Scientist: The target is an LTD domain-containing protein from Bacteroidota.

Target sequence: MKQSRAFILFLIICIIFNSCSKDDDNPDITKSVVINELMAINSYTAADQDGEYDDWIELYNLSSNEINLEGYYLSDSKKNRTKWKFPPGTSIAGKGYLIIWADSDTTQAGLHTNYKLSSLGENVLLLSPDLEIIDHVEYGAQANELAYARVPNGTGSFVWRYATFNASND

Starting minibinder: MSREEIQKYIEKLQESLGNAKEARKYVMEAVEAGNPELLEIFIVILLEEVKKESLIQKKEKARENPNDAEGYKKLLLEVFDFFASQ

This is the structural model for those sequences.
């Protein structure tokens, strides 16, 4: 009873404080690019520009603005946050998708990491140039041709499903 | 068995994971169907819930014989038993 009244008063005060900040990071803009879909056993879902069927990670840009990813990182370990760095000139269009091939083949044109996705499960981390975690998914064991994808597109929890390569998961 | 039929099973199992009795219904339907692709997918979905390293390793080894429905049935039931015991 008494704790409930104090809790209500505290909430009112917090609302007032939140409306007065001029250095305010608007909560609606804290996360613009997310890990949207991944596949670790790709036999025929999608081929890269050289006709190879490799592991892939898909990012989605929730904002309507193009976002520059130069200097950002992908990694499979919180202990090695600089494992793979996005090259200069990498951007993701507003409401757009970006495919990264996790195939240990950095000699190919396009976005190709220096590691593969584990079919036994691991992490995918998207990190800022300051090594802050922007998004993180832990994925488990994989089945052939099965994707792990956010449903609803970009905002939902990850579920197992057949892939929606370079397109909305809805 | 079509991709559309398998996709519906994927959805149903995932929706049922909060109720082991309901999940068992779909697991037994997959065993009855005997489709190796469906069986492997069900193993993967349940392994996400249990995250048991020894079972994950058994699943990875089972991929060496991807059309072995009997091997997958046996493993699916083993994984489900562990899932249901938690």
């Amino acid at each position: 009873m008494k704790q409930s009244r104090a809790f209500i008063l505290f909430l009112i005060i917090c609302i007032i404080f939140n409306s007065c900040s001029k250095d305010d990071d608007n909560p609606d803009i804290t996360k613009s690019v997310v890990i949207n879909e991944l596949m670790a056993i790709n036999s025929y879902t999608a081929a890269d520009q050289d006709g190879e069927y490799d592991d892939w990670i898909e990012l989605y840009n929730l904002s309507s603005n193009e976002i520059n990813l130069e200097g950002y990182y992908l990694s499979d370990s919180k202990k090695n946050r600089t494992k793979w760095k996005f090259p200069p000139g990498t951007s993701i269009a507003g409401k757009g998708y970006l495919i990264i091939w996790a195939d240990s083949d950095t000699t190919q044109a396009g976005l190709h990491t220096n590691y593969k996705l584990s079919s036994l499960g691991e992490n995918v981390l998207l990190l800022s140039p300051d090594l802050e975690i922007i998004d993180h998914v832990e994925y488990g064991a994989q089945a052939n041709e099965l994707a792990y994808a956010r449903v609803p597109n970009g905002t939902g929890s990850f579920v197992w499903r057949y892939a929606t390569f370079n397109a909305s998961n809805d | 068995m079509s991709r559309e039929e398998i996709q519906k099973y994927i959805e149903k199992l995932q929706e049922s994971l909060g109720n082991a009795k309901e999940a068992r219904k779909y697991v037994m339907e997959a065993v009855e169907a005997g489709n190796p692709e469906l069986l492997e997918i069900f193993i993967v979905i349940l392994l996400e819930e249990v995250k048991k390293e020894s079972l994950i390793q058994k699943k990875e080894k089972a991929r060496e014989n991807p059309n072995d429905a009997e091997g997958y049935k046996k493993l699916l039931l083993e994984v489900f038993d562990f899932f249901a015991s938690q």

Colleague: The structures and outcomes here are computed predictions, plausible but unverified by measurement.

Scientist: In the first trial, could the binder mutations Gln7Asn and Lys51Leu weaken the interaction?

Colleague: Yes, they likely weaken it greatly. Gln7, in the binder's first helix, lies against target Arg161 and hydrogen-bonds to the backbone of Tyr162, while Lys51, in a loop, has no lasting target contact. The variant cannot be placed reliably on the target. Asparagine may be too short for that bond, but either mutation could be responsible.

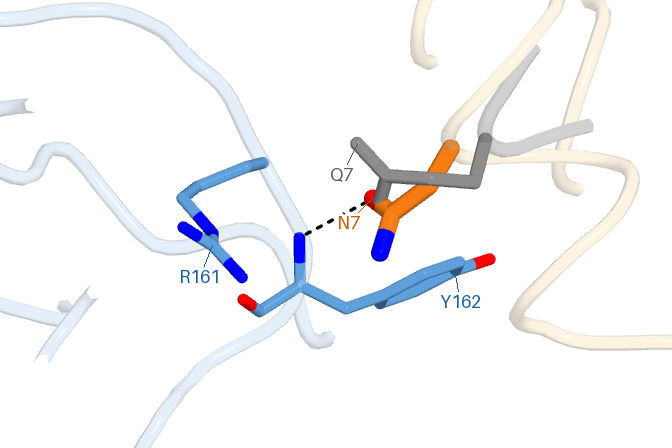
Gln7Asn near target Arg161 and Tyr162, with the old side chain gray, the new one orange and the target's residues blue. These views use one predicted model apiece and draw its polar contacts as dashes; a bond that most other predictions lack is treated as absent in the text.

Scientist: Would Arg3Asn be a step backward?

Colleague: Yes, predicted binding worsens sharply. Arg3, also in the first helix, hydrogen-bonds to target Tyr44 and rests against it and Tyr162. With asparagine, no dependable bound arrangement emerges. Arginine's long chain and polar tip probably suit these aromatic rings in a way a short amide cannot.

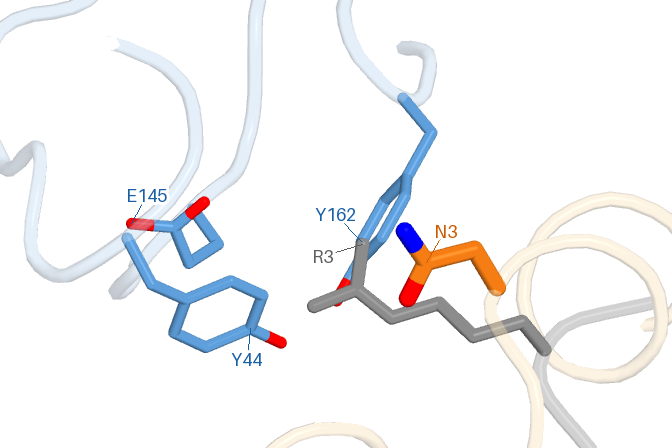
Arg3Asn with target Tyr44, Glu145 and Tyr162.

Scientist: How does Glu40Asn stack up against the baseline, still the starting design?

Colleague: Behind it in predicted binding. Glu40, in the binder's third helix, sits against target Ala143, whereas asparagine only grazes Ala143 and Asn144. The shorter side chain seems to cover this loop less well.

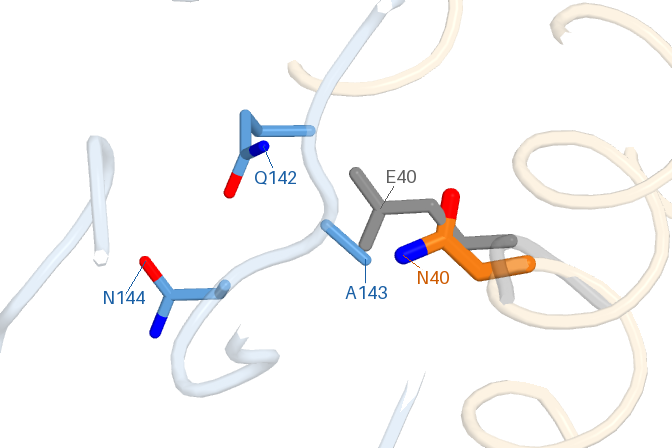
Glu40Asn beside target Gln142, Ala143 and Asn144.

Scientist: Does a variant with Ile45Leu and Arg63Tyr bind more tightly?

Colleague: No, binding is predicted to be weaker. Leu45 keeps isoleucine's contact with target Trp160. In the fourth helix, Arg63 only brushes target Ile41 and Ser119, while tyrosine settles against Ile41 and Asn144, hydrogen-bonding to the latter. Binder Glu40 also engages Asn144, but binder Ile10 and Gln14 lose Trp160. That loss may outweigh the gains, though neither mutation can be singled out.

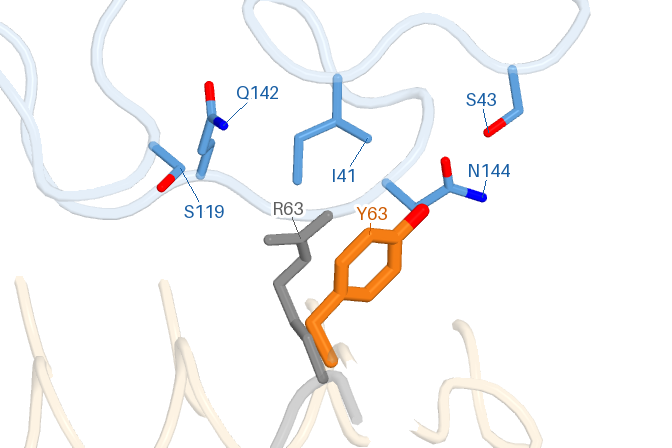
Arg63Tyr near target Ile41, Ser119, Gln142 and Asn144.

Scientist: Would Glu40Ala disrupt binding?

Colleague: Yes, modelled binding suffers. Alanine gives up the contact with target Ala143 and makes no steady replacement. Together with the asparagine result, this suggests the position needs glutamate's reach, or possibly its charge.

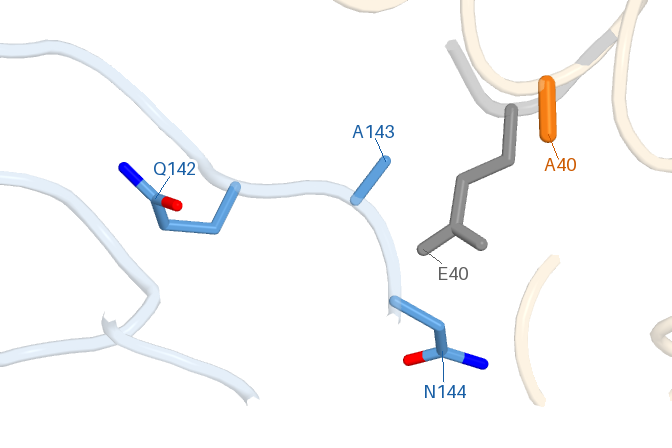
Glu40Ala beside target Gln142, Ala143 and Asn144.

Scientist: Say whether Ile56Ser raises binding.

Colleague: It doesn't; predicted binding is flat. Ile56, in the fourth helix, only skims target Leu120 and Ala141, and serine still skims Leu120. Binder Ile10 also loses target Trp160. These contacts apparently contribute little, and the baseline stays.

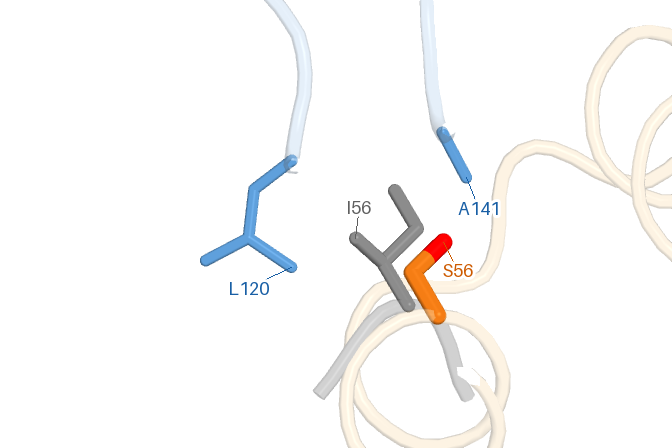
Ile56Ser near target Leu120 and Ala141.

Scientist: Could Lys59Met weaken the interaction?

Colleague: Yes, it likely does. Lys59, in the same helix, hydrogen-bonds to the backbone of target Gln142. Methionine has similar length but no donor, and makes no lasting contact. New bonds from binder Glu40 and Arg63 to the backbone of target Asn144 and Gln142, respectively, apparently fail to compensate.

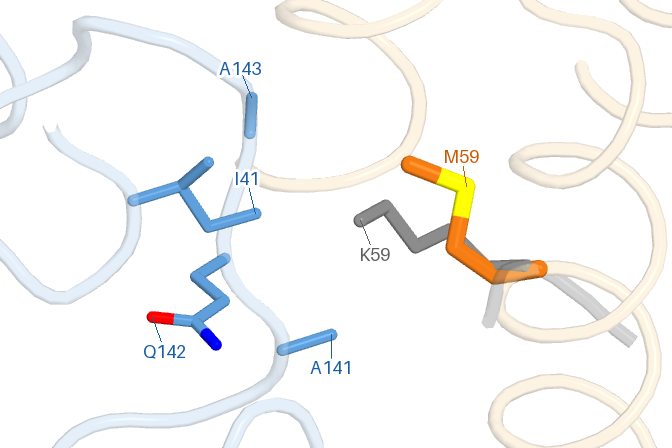
Lys59Met with target Ile41, Ala141, Gln142 and Ala143.

Scientist: Would Lys59Tyr be a step backward?

Colleague: No, it is a predicted step forward and becomes the baseline. Tyrosine keeps the bond to the target's Gln142 backbone and adds contact with Ala141. Binder Arg63 now bonds to target Ser119 and the Gln142 backbone, although binder Val44 loses Trp160. A donor seems to matter more here than positive charge, and tyrosine supplies one along with a ring for packing.

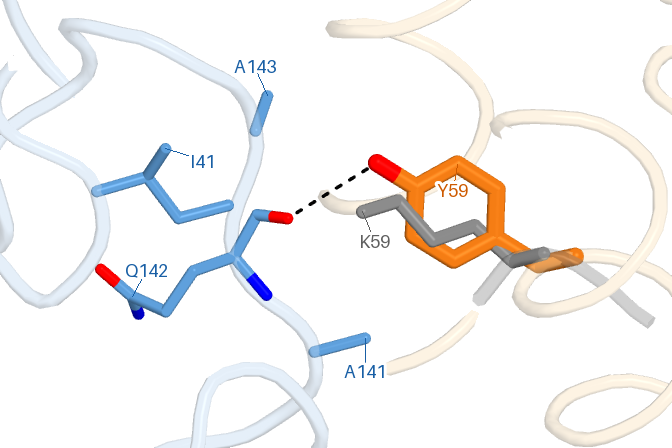
Lys59Tyr with target Ile41, Ala141, Gln142 and Ala143.

Scientist: How does Ile6Lys compare with that baseline?

Colleague: Roughly level in the predictions, so it is not kept. Both side chains lie against target Tyr162 from the first helix, and binder Ile10 now joins in. Lysine's hydrocarbon stem can probably stand in for isoleucine.

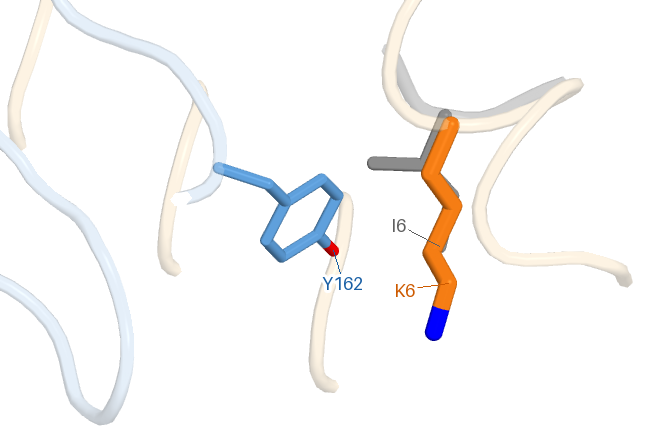
Ile6Lys beside target Tyr162.

Scientist: Does the Glu48Tyr variant bind more tightly?

Colleague: Yes, it is predicted to, and it joins Lys59Tyr in the baseline. Glu48, in the third helix, hydrogen-bonds to the backbone of target Gly140. Tyrosine bonds to the Glu138 backbone instead and lies across Tyr139, Gly140 and Trp160. Its broad ring plausibly suits this aromatic patch, where glycine leaves room for a close approach.

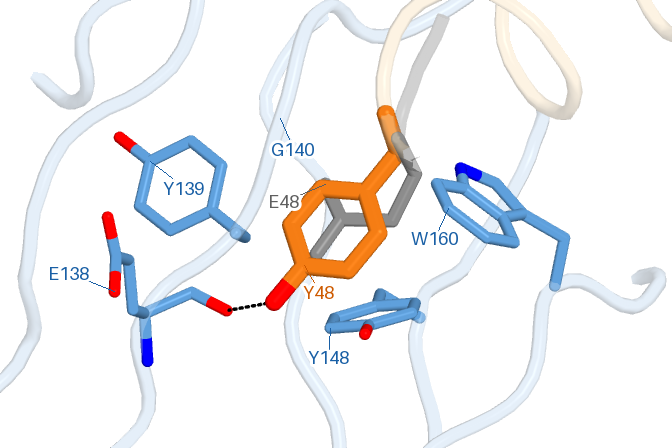
Glu48Tyr with target Glu138, Tyr139, Gly140, Tyr148 and Trp160.

Scientist: Would Val44Phe disrupt binding?

Colleague: Yes, severely, according to the prediction. Val44, in the third helix, nestles against target Ala141, Gln142 and Ala143. Phenylalanine also reaches Leu146 and Trp160, but binder Ile10 loses Trp160, binder Glu40 loses Ala143, and binder Tyr48 shifts its backbone bond from Glu138 to Gly140. The ring may be too bulky, displacing its neighbours.

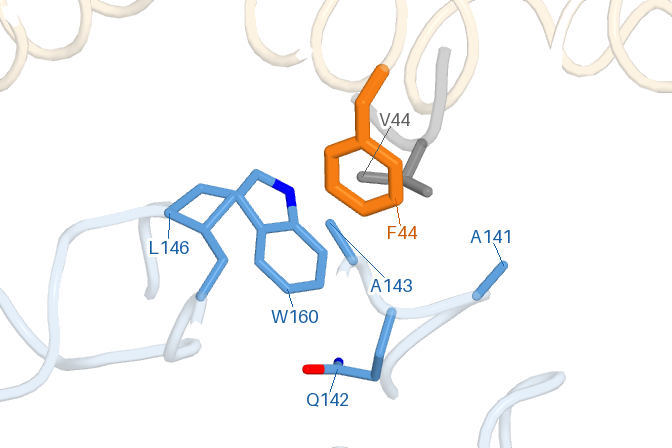
Val44Phe among target Ala141, Gln142, Ala143, Leu146 and Trp160.

Scientist: Say whether Tyr72Leu raises binding.

Colleague: It doesn't; computed binding is about the same, and the baseline stands. Neither residue makes steady target contact from this spot in the fifth helix, which probably explains the indifference.

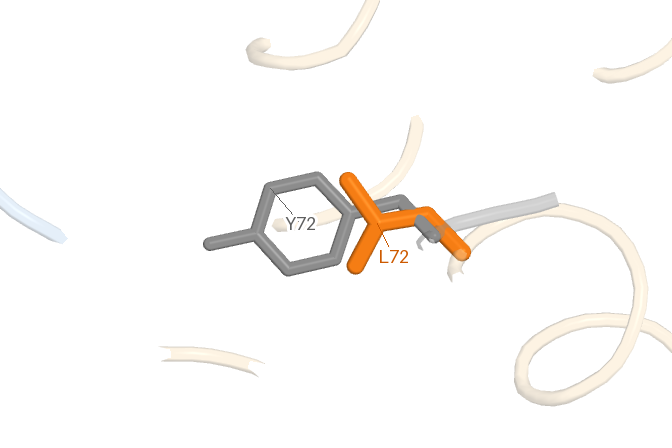
Tyr72Leu, with no target residue close enough to be drawn.

Scientist: Could Arg3Met weaken the interaction?

Colleague: Yes, it likely weakens it. Methionine still touches target Tyr162 but loses both the packing and the hydrogen bond with Tyr44. A long nonpolar chain seems to do only part of arginine's job.

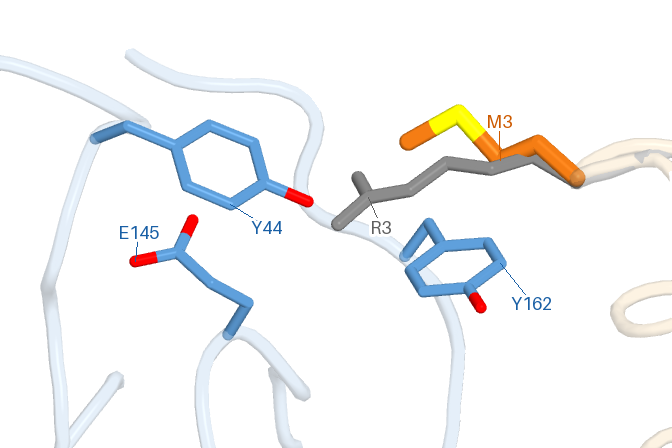
Arg3Met with target Tyr44, Glu145 and Tyr162.

Scientist: Would Arg3Tyr with Tyr48Gln be a step backward?

Colleague: Yes, predicted binding worsens. Tyr3 keeps target Tyr162 but loses Tyr44. Gln48 hydrogen-bonds to target Tyr148 and the Gly140 backbone, giving up the Glu138 bond and the ring's packing. Binder Gln7 also loses target Arg161. Either mutation could be costly, and this trial cannot separate them.

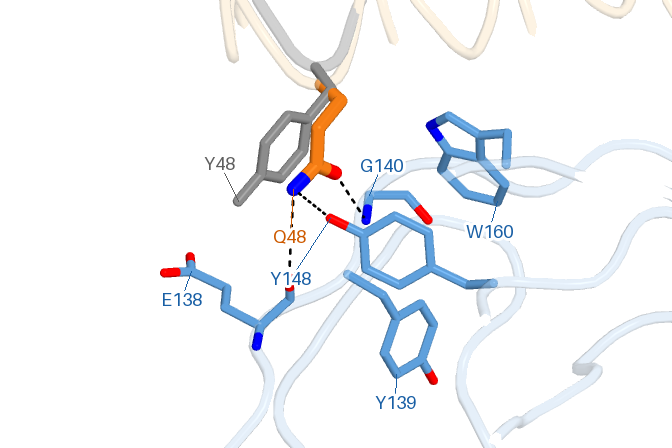
Tyr48Gln with target Glu138, Tyr139, Gly140, Tyr148 and Trp160.

Scientist: How does Arg63Thr stack up against the baseline?

Colleague: About level in modelled binding, so arginine stays. Threonine drops the hydrogen bonds to target Ser119 and the Gln142 backbone and makes no lasting contact. The contacts alone don't explain why that costs so little.

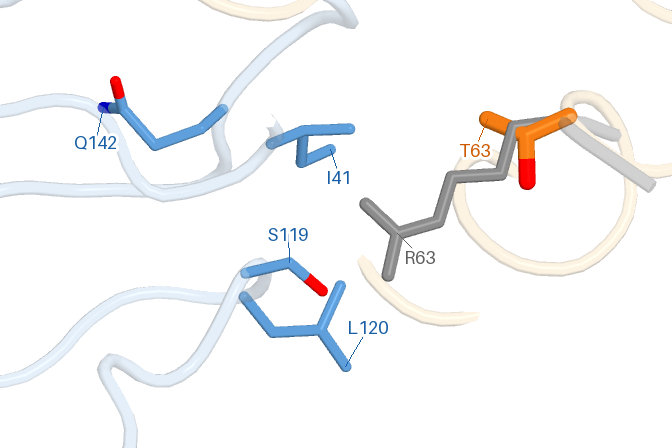
Arg63Thr near target Ile41, Ser119, Leu120 and Gln142.

Scientist: Does the binder with Ile41Asn and Glu60Lys bind more tightly?

Colleague: Yes, it is expected to, and both are kept. In the third helix, Asn41 retains isoleucine's contact with target Leu146 and adds a hydrogen bond to Tyr162. In the fourth, Lys60 rests against target Leu120 as glutamate did. Binder Ile10 loses target Trp160. The new bond may help, as may the charge reversal facing an acidic target, but neither mutation is tried alone.

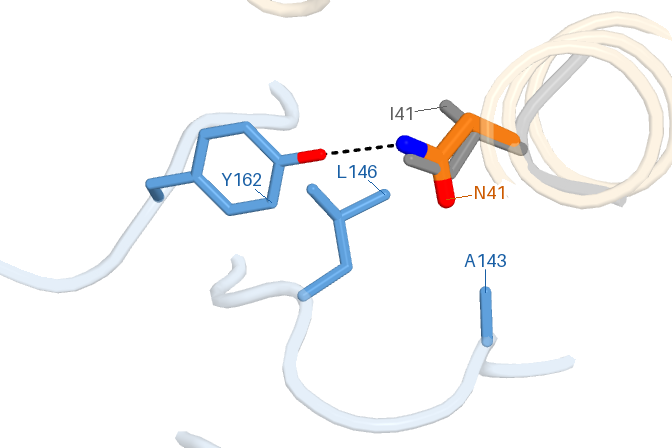
Binder Ile41Asn with target Ala143, Leu146 and Tyr162.

Scientist: Which design is best overall?

Colleague: That one, combining Ile41Asn, Glu48Tyr, Lys59Tyr and Glu60Lys. Its interface is modelled with confidence, and it is predicted to bind far better than the start.

Final sequence: MSREEIQKYIEKLQESLGNAKEARKYVMEAVEAGNPELLENFIVILLYEVKKESLIQKYKKARENPNDAEGYKKLLLEVFDFFASQ

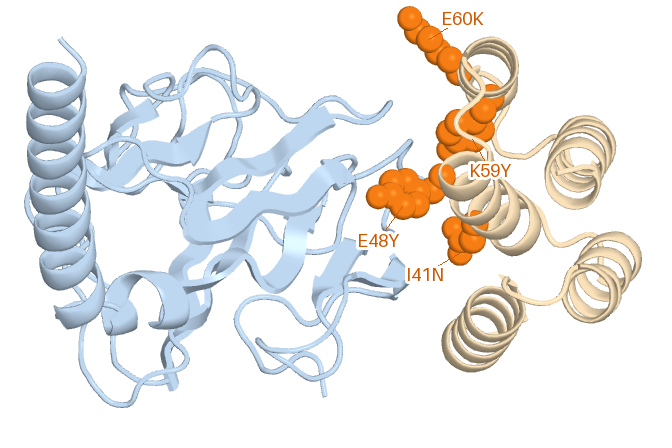
The final complex, with the target pale blue, the binder pale orange and side chains that differ from the start as orange spheres.

Scientist: What does this target want from a binder?

Colleague: The predictions favor covering the target's Glu138 to Leu146 stretch and its Tyr44, Trp160 and Tyr162 rings. Binder positions 48 and 59 do best with tyrosine, which combines packing with backbone hydrogen bonding. Position 3 favors arginine, reaching target Tyr44 and Tyr162, position 40 favors glutamate, and position 44 a compact side chain like valine. Asn41 and Lys60 are favored as a pair.

Binder Gln7 and Glu37 bond to target Tyr162, and binder Gln14 and Ile45 hold Trp160, though none is tested alone. Binder positions 6, 56, 63 and 72 tolerate the single mutations tried. The predictions argue against replacing Arg3, shortening Glu40, removing the donor at 59, or putting a bulky ring at 44, even though it touches more of the target.